Researcher: Which surface does the binder cover on this target, a bacterial polymerase nucleotidyl transferase domain-containing protein?

Modeller: Mainly a helix bearing aromatic and arginine side chains, along with the loop leading into it. All the structures and outcomes here are computed, and none has been checked by experiment.

Researcher: The target sequence is MRRSDVLETLRRRRESWRTYGVRRLGLFGSFAYDRARGDSDIDLLVEFERETGYFGLVRLRTRLEDLLGRRVDIVTPAALKGPIRQRILEAVIYVE

The starting minibinder is MSKLEKVAEKLLEEGEEVAEEIAEKSTKKEAEREYEEAKKALLEIVAELYLKFVGEESDKSIKKLSKEVKEVEKILEKAYEKVLNN

Co-folded model of the target and the binder:
Amino acid sequence: MRRSDVLETLRRRRESWRTYGVRRLGLFGSFAYDRARGDSDIDLLVEFERETGYFGLVRLRTRLEDLLGRRVDIVTPAALKGPIRQRILEAVIYVE
Amino acid sequence: MSKLEKVAEKLLEEGEEVAEEIAEKSTKKEAEREYEEAKKALLEIVAELYLKFVGEESDKSIKKLSKEVKEVEKILEKAYEKVLNN
Repeated sequence: MRRSDVLETLRRRRESWRTYGVRRLGLFGSFAYDRARGDSDIDLLVEFERETGYFGLVRLRTRLEDLLGRRVDIVTPAALKGPIRQRILEAVIYVE
Repeated sequence: MSKLEKVAEKLLEEGEEVAEEIAEKSTKKEAEREYEEAKKALLEIVAELYLKFVGEESDKSIKKLSKEVKEVEKILEKAYEKVLNN
């Protein structure tokens, strides 16, 4: 599975994840650099339309794992701290 | 109040919202699906919270989390049963 496959799946299946209150979704990490290995998790930056709690986050993660057939790590912008925040935001590829 | 106790209270509040969603499902199949998904989500949340706070929180705070988790389980089940009995 390549970067383009992940982005295309997320774009085609947009309604499957937007119903969870997602305003914008971005790919970062090894898949964004097209360096993912067979066991790499898919790293997604998720911006929610409104405050989302523990249930919302886990339910979205489960849905995204079902869509992509692979483990997904979800991060919100608020969870990014220090220098890693800038690096991720500079490299993130948003799903249009 | 400790960080874990605040989280436990938030978890109960979220559980109540999820229970309302389950109770509002129009079919028993939809309610069953949402109930099972909510139970799985709760287990994953609890596992992550336990790992995050291991060694950082008192036994009292962990017992409070356990109590609130059991309450969430009850609320979710009651909401599902309400749909089954309609």

The first candidate changes the binder's second helix with A38S. How does it fare?

Modeller: Predicted binding is essentially unchanged. A38 only grazes the target's F55, while serine hydrogen-bonds to the target's R59. The new bond brings no evident benefit, so the starting design remains the incumbent.

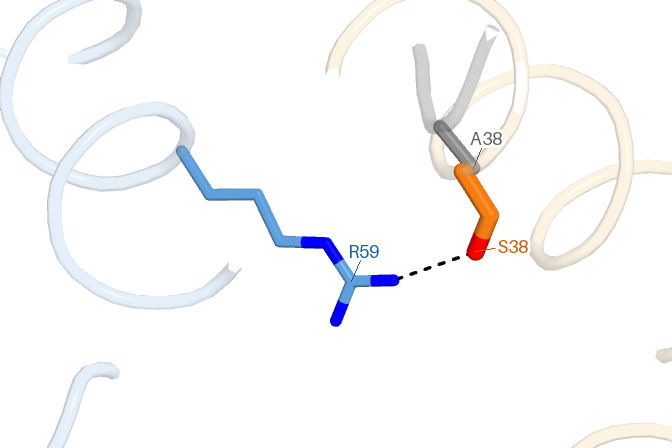
A38S beside the target's R59, with the old side chain gray, the new one orange and target residues blue. Throughout, dashed lines are the polar contacts of just the one model drawn; the description keeps to bonds found in a majority of the models.

Researcher: What about E14M, in the first helix?

Modeller: It gives a large predicted loss. E14 lies against the target's G53, Y54 and F55 and hydrogen-bonds to the backbone of the last two. Backbone NH groups at the start of a helix are natural partners for a carboxylate, which methionine lacks. The candidate has no reliable binding pose, so its contacts are unknown.

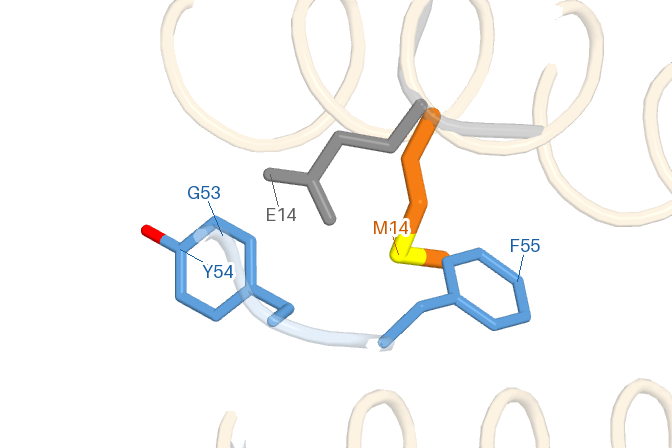
E14M laid onto the earlier design's pose, with the target's G53, Y54 and F55.

Researcher: And I45T, in the second helix?

Modeller: That is a large predicted gain, and it becomes the incumbent. Isoleucine touches the target's Y54, F55 and V58, whereas the smaller threonine keeps only the aromatic contacts. Elsewhere, the binder's K10 shifts from Y54 to G53, and E14 leaves Y54 while gaining backbone hydrogen bonds to G53 and G56. Less bulk may let the binder settle more comfortably around the start of the target helix.

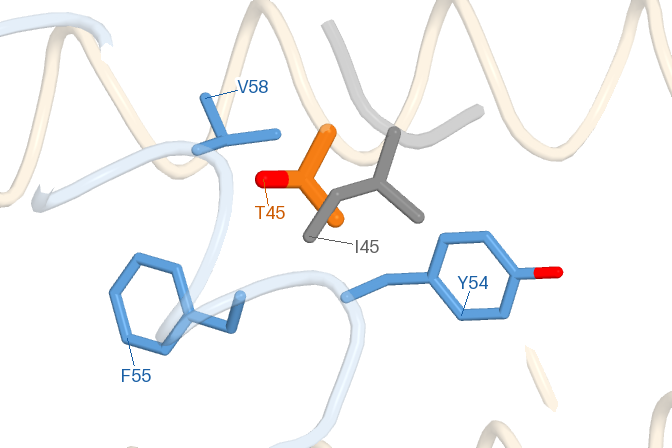
I45T with the target's Y54, F55 and V58.

Researcher: With T45 in place, what does V7I do?

Modeller: Predicted affinity holds about level, and the incumbent stands. Both side chains rest against the target's Y54 from the first helix. The extra carbon seems to fit without adding anything useful.

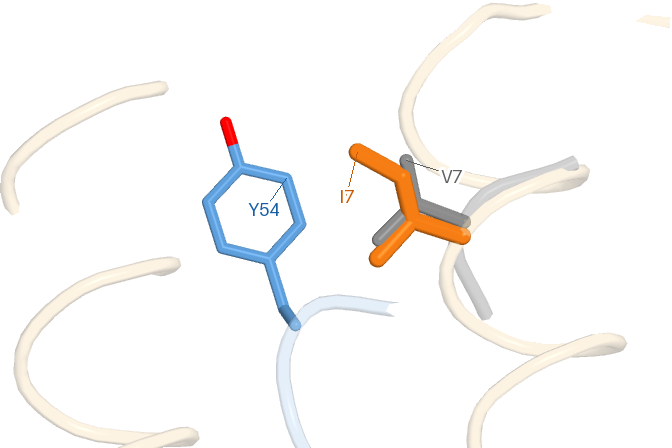
V7I beside the target's Y54.

Researcher: How does A41M, in the second helix, compare?

Modeller: It is expected to reduce affinity sharply. A41 nestles against the target's F55, V58 and R59, and with methionine there is no dependable pose. Probably the space suits a methyl group and cannot take a long side chain.

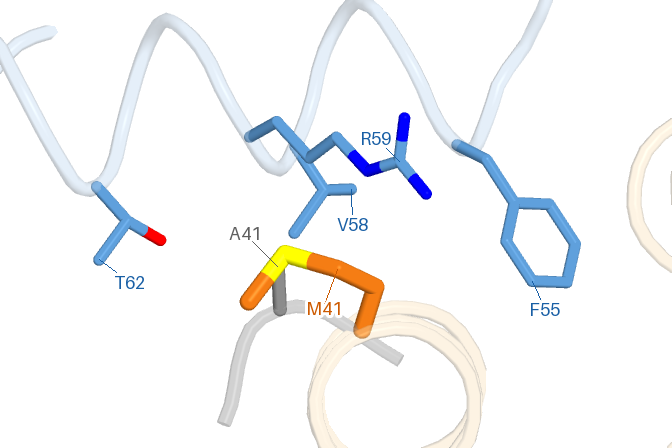
A41M with the target's F55, V58, R59 and T62.

Researcher: What happens with E57L, in a binder loop?

Modeller: The change is computed to be neutral and is not kept. Neither glutamate nor leucine makes lasting contact with the target, so losing the charge presumably matters little to the interface.

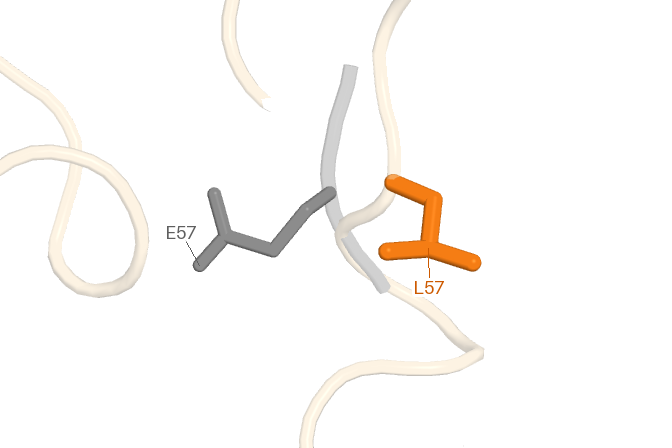
E57L, with no target residue near enough to be drawn.

Researcher: And A41H?

Modeller: Predicted binding is much weaker. Histidine still meets the target's F55 and R59, but touches T62 instead of V58. The binder's V18 gains contact with F55, while its E34 loses a salt bridge to the target's R63. As with methionine, the likely trouble is bulk where the helices approach closely.

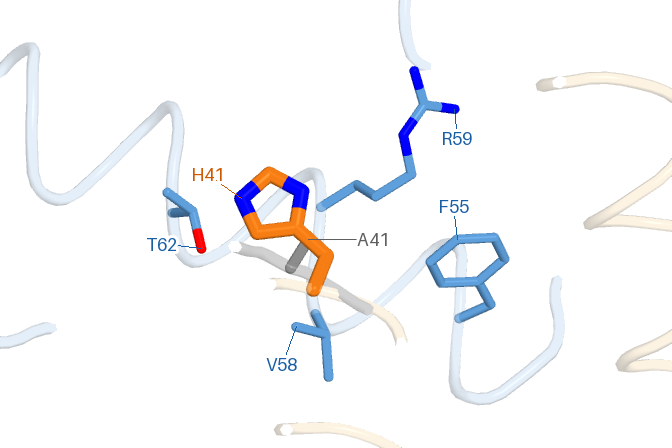
A41H with the target's F55, V58, R59 and T62.

Researcher: What does K10L do in the first helix?

Modeller: Predicted affinity decreases. Lysine runs along the target's loop at E51, T52 and G53 and hydrogen-bonds to the E51 backbone. Leucine still touches E51 and G53, but loses T52 and the hydrogen bond. This loop appears to prefer a long side chain with a polar tip.

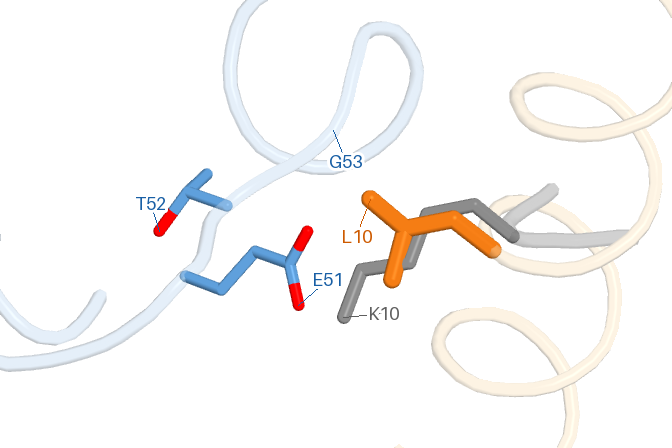
K10L with the target's E51, T52 and G53.

Researcher: How about E37F, in the second helix?

Modeller: It is computed to be strongly unfavorable. E37 forms a salt bridge with the target's R63, though it also sits near the like-charged D66. Phenylalanine gives up that bridge and only brushes R59 and T62, suggesting that the rigid ring finds no snug fit.

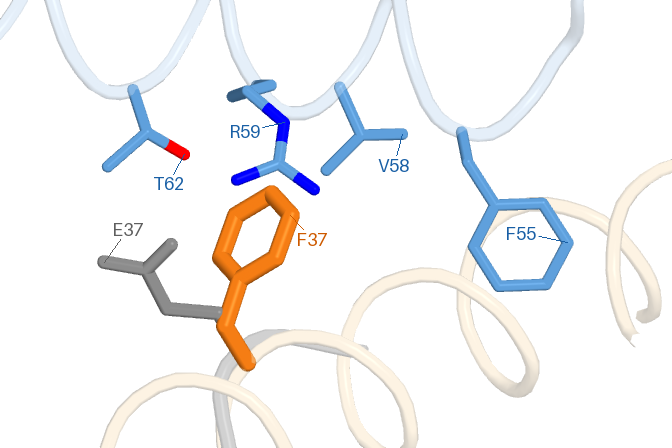
E37F, with the old binder laid onto the new pose and the target's F55, V58, R59 and T62 drawn.

Researcher: What is the outcome for A38I?

Modeller: A large predicted loss. Alanine skims the target's F55, and isoleucine makes only glancing contact with F55 and R59. Meanwhile the binder's A41 loses F55 and its K52 loses Y54. Since serine is tolerated, the larger branched group may be wedging the surfaces apart.

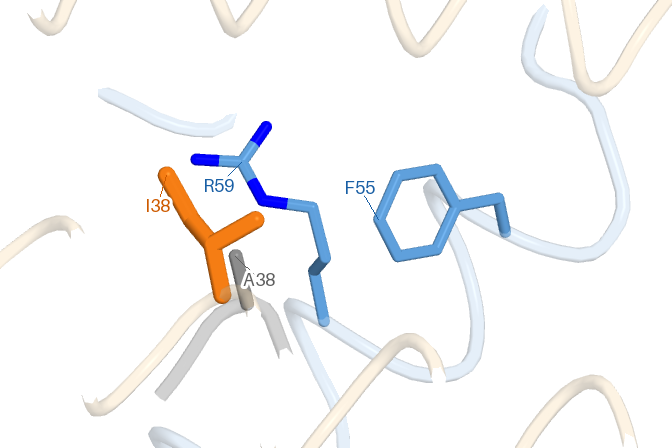
A38I with the target's F55 and R59.

Researcher: And E14Y?

Modeller: Predicted affinity drops steeply. In the incumbent, E14 hydrogen-bonds to the backbone of the target's G53, F55 and G56. The tyrosine candidate yields no trustworthy pose, plausibly because a bulky, neutral ring cannot reproduce the carboxylate's bonds.

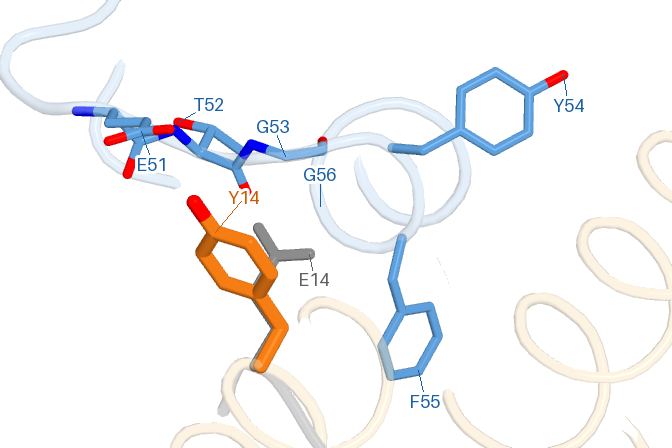
E14Y with the target's residues E51 through G56.

Researcher: Where does E37I land?

Modeller: It is expected to enhance affinity, and becomes the incumbent, carrying T45 with it. Isoleucine trades the R63 salt bridge and the proximity to D66 for close contact with the target's T62 and R63. The binder's E34 also loses its bridge to R63 and gains a hydrogen bond to the target's Y20. Phenylalanine removes the same charge and fares badly, so the benefit probably depends on isoleucine's compact shape.

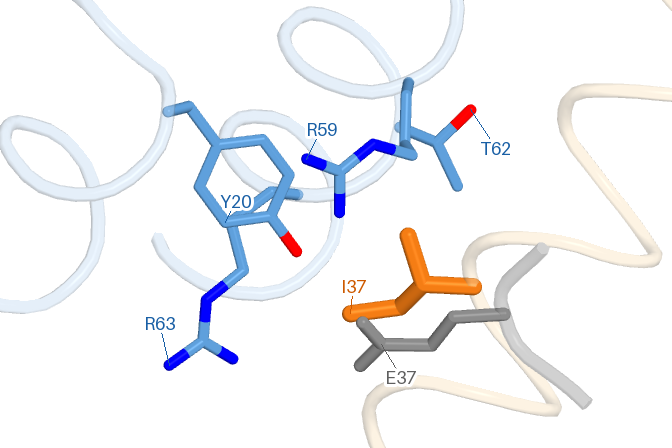
E37I with the target's Y20, R59, T62 and R63.

Researcher: On that background, what does E14N do?

Modeller: It is computed to be highly unfavorable. Asparagine touches the target's F55 but loses glutamate's backbone hydrogen bonds to G53 and G56. The binder's V7 slips off Y54 and K10 loses its E51 bond and T52 contact, though E48 picks up Y54. Taken with methionine and tyrosine, this suggests the site needs glutamate's reach and charge, and polarity alone is insufficient.

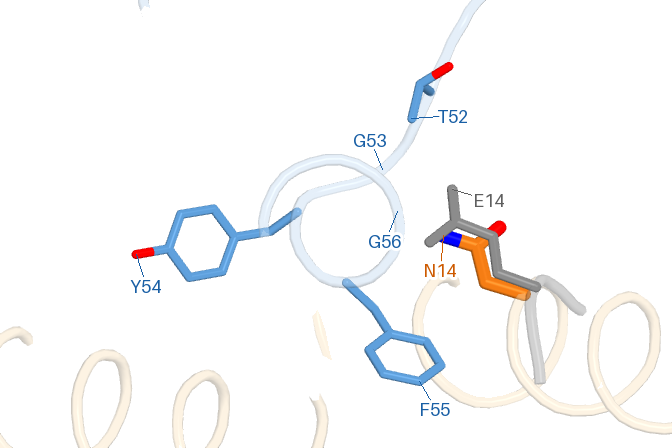
E14N with the target's residues T52 through G56.

Researcher: What about L49M, in the second helix?

Modeller: Predicted binding is weaker. Both residues lean on the target's Y54, and the binder's K52 switches from nonpolar contact with that tyrosine to a hydrogen bond. The contacts offer no clear explanation for the loss.

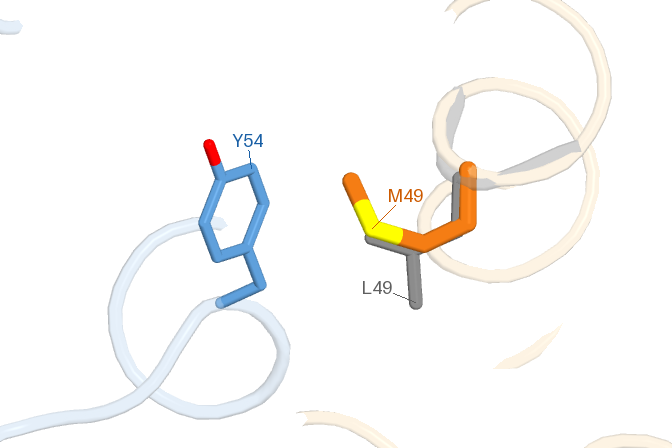
L49M beside the target's Y54.

Researcher: And L11F, in the first helix?

Modeller: It is expected to reduce affinity. Leucine and phenylalanine both contact the target's F55, so the contacts alone do not account for it. The ring may simply fit less well.

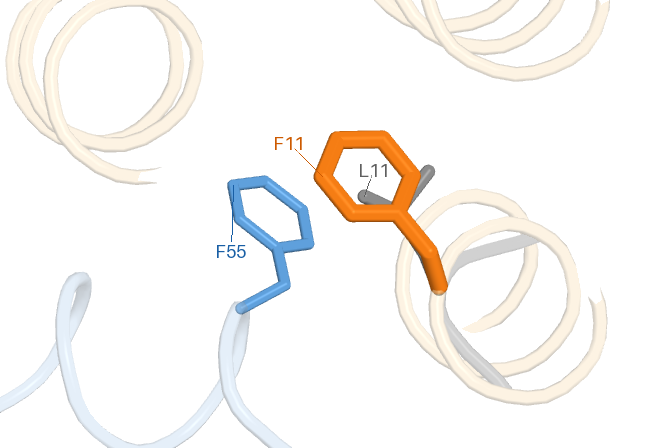
L11F beside the target's F55.

Researcher: How does E48D, in the second helix, fare?

Modeller: There is a predicted loss. Glutamate forms a salt bridge with the target's R61, whereas aspartate touches and hydrogen-bonds to Y54 instead. The binder's V7 loses Y54 and K10 loses T52, although E44 gains contact with V58. Aspartate keeps the charge but is probably too short to reach the arginine.

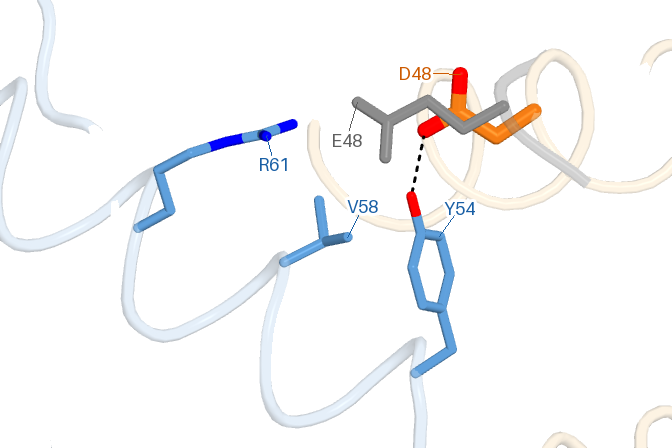
E48D with the target's Y54, V58 and R61.

Researcher: Which design is best overall?

Modeller: The incumbent with I45T and E37I. Its predicted binding is much stronger than the starting design's, and its interface is modelled with confidence.

Its sequence is MSKLEKVAEKLLEEGEEVAEEIAEKSTKKEAEREYEIAKKALLETVAELYLKFVGEESDKSIKKLSKEVKEVEKILEKAYEKVLNN

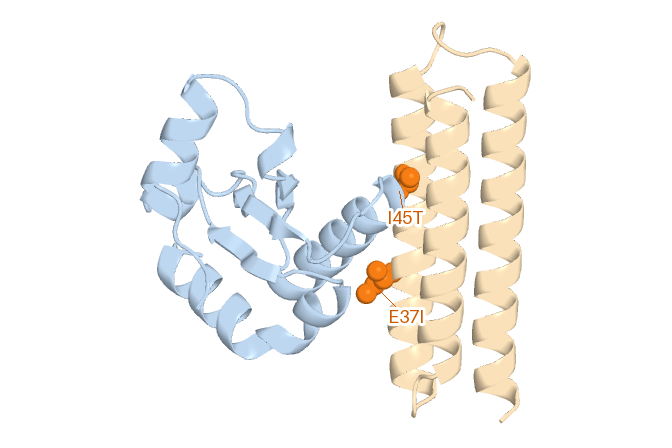
The final complex, with the target pale blue, the binder pale orange and side chains that differ from the start as orange spheres.

Researcher: So what does this target want from a binder?

Modeller: The predictions favor glutamate at binder position 14, bonding to the backbone where the target helix begins, and lysine at 10 along the preceding loop. The target's Y54 and F55 are surrounded by the binder's V7, L11, L42, T45, L49 and K52. Among these, threonine is preferred over isoleucine at 45, and leucine over the alternatives tried at 11 and 49.

They also favor small residues at 38 and 41, compact isoleucine at 37 against the target's T62 and R63, and glutamate at 48 to reach R61. The binder's E21, E34 and E44 make further salt bridges to R59 or R61, though no candidate changes them. The things to avoid are bulk at 38 or 41, phenylalanine at 37, and shortening or removing the polar side chains at 10, 14 and 48.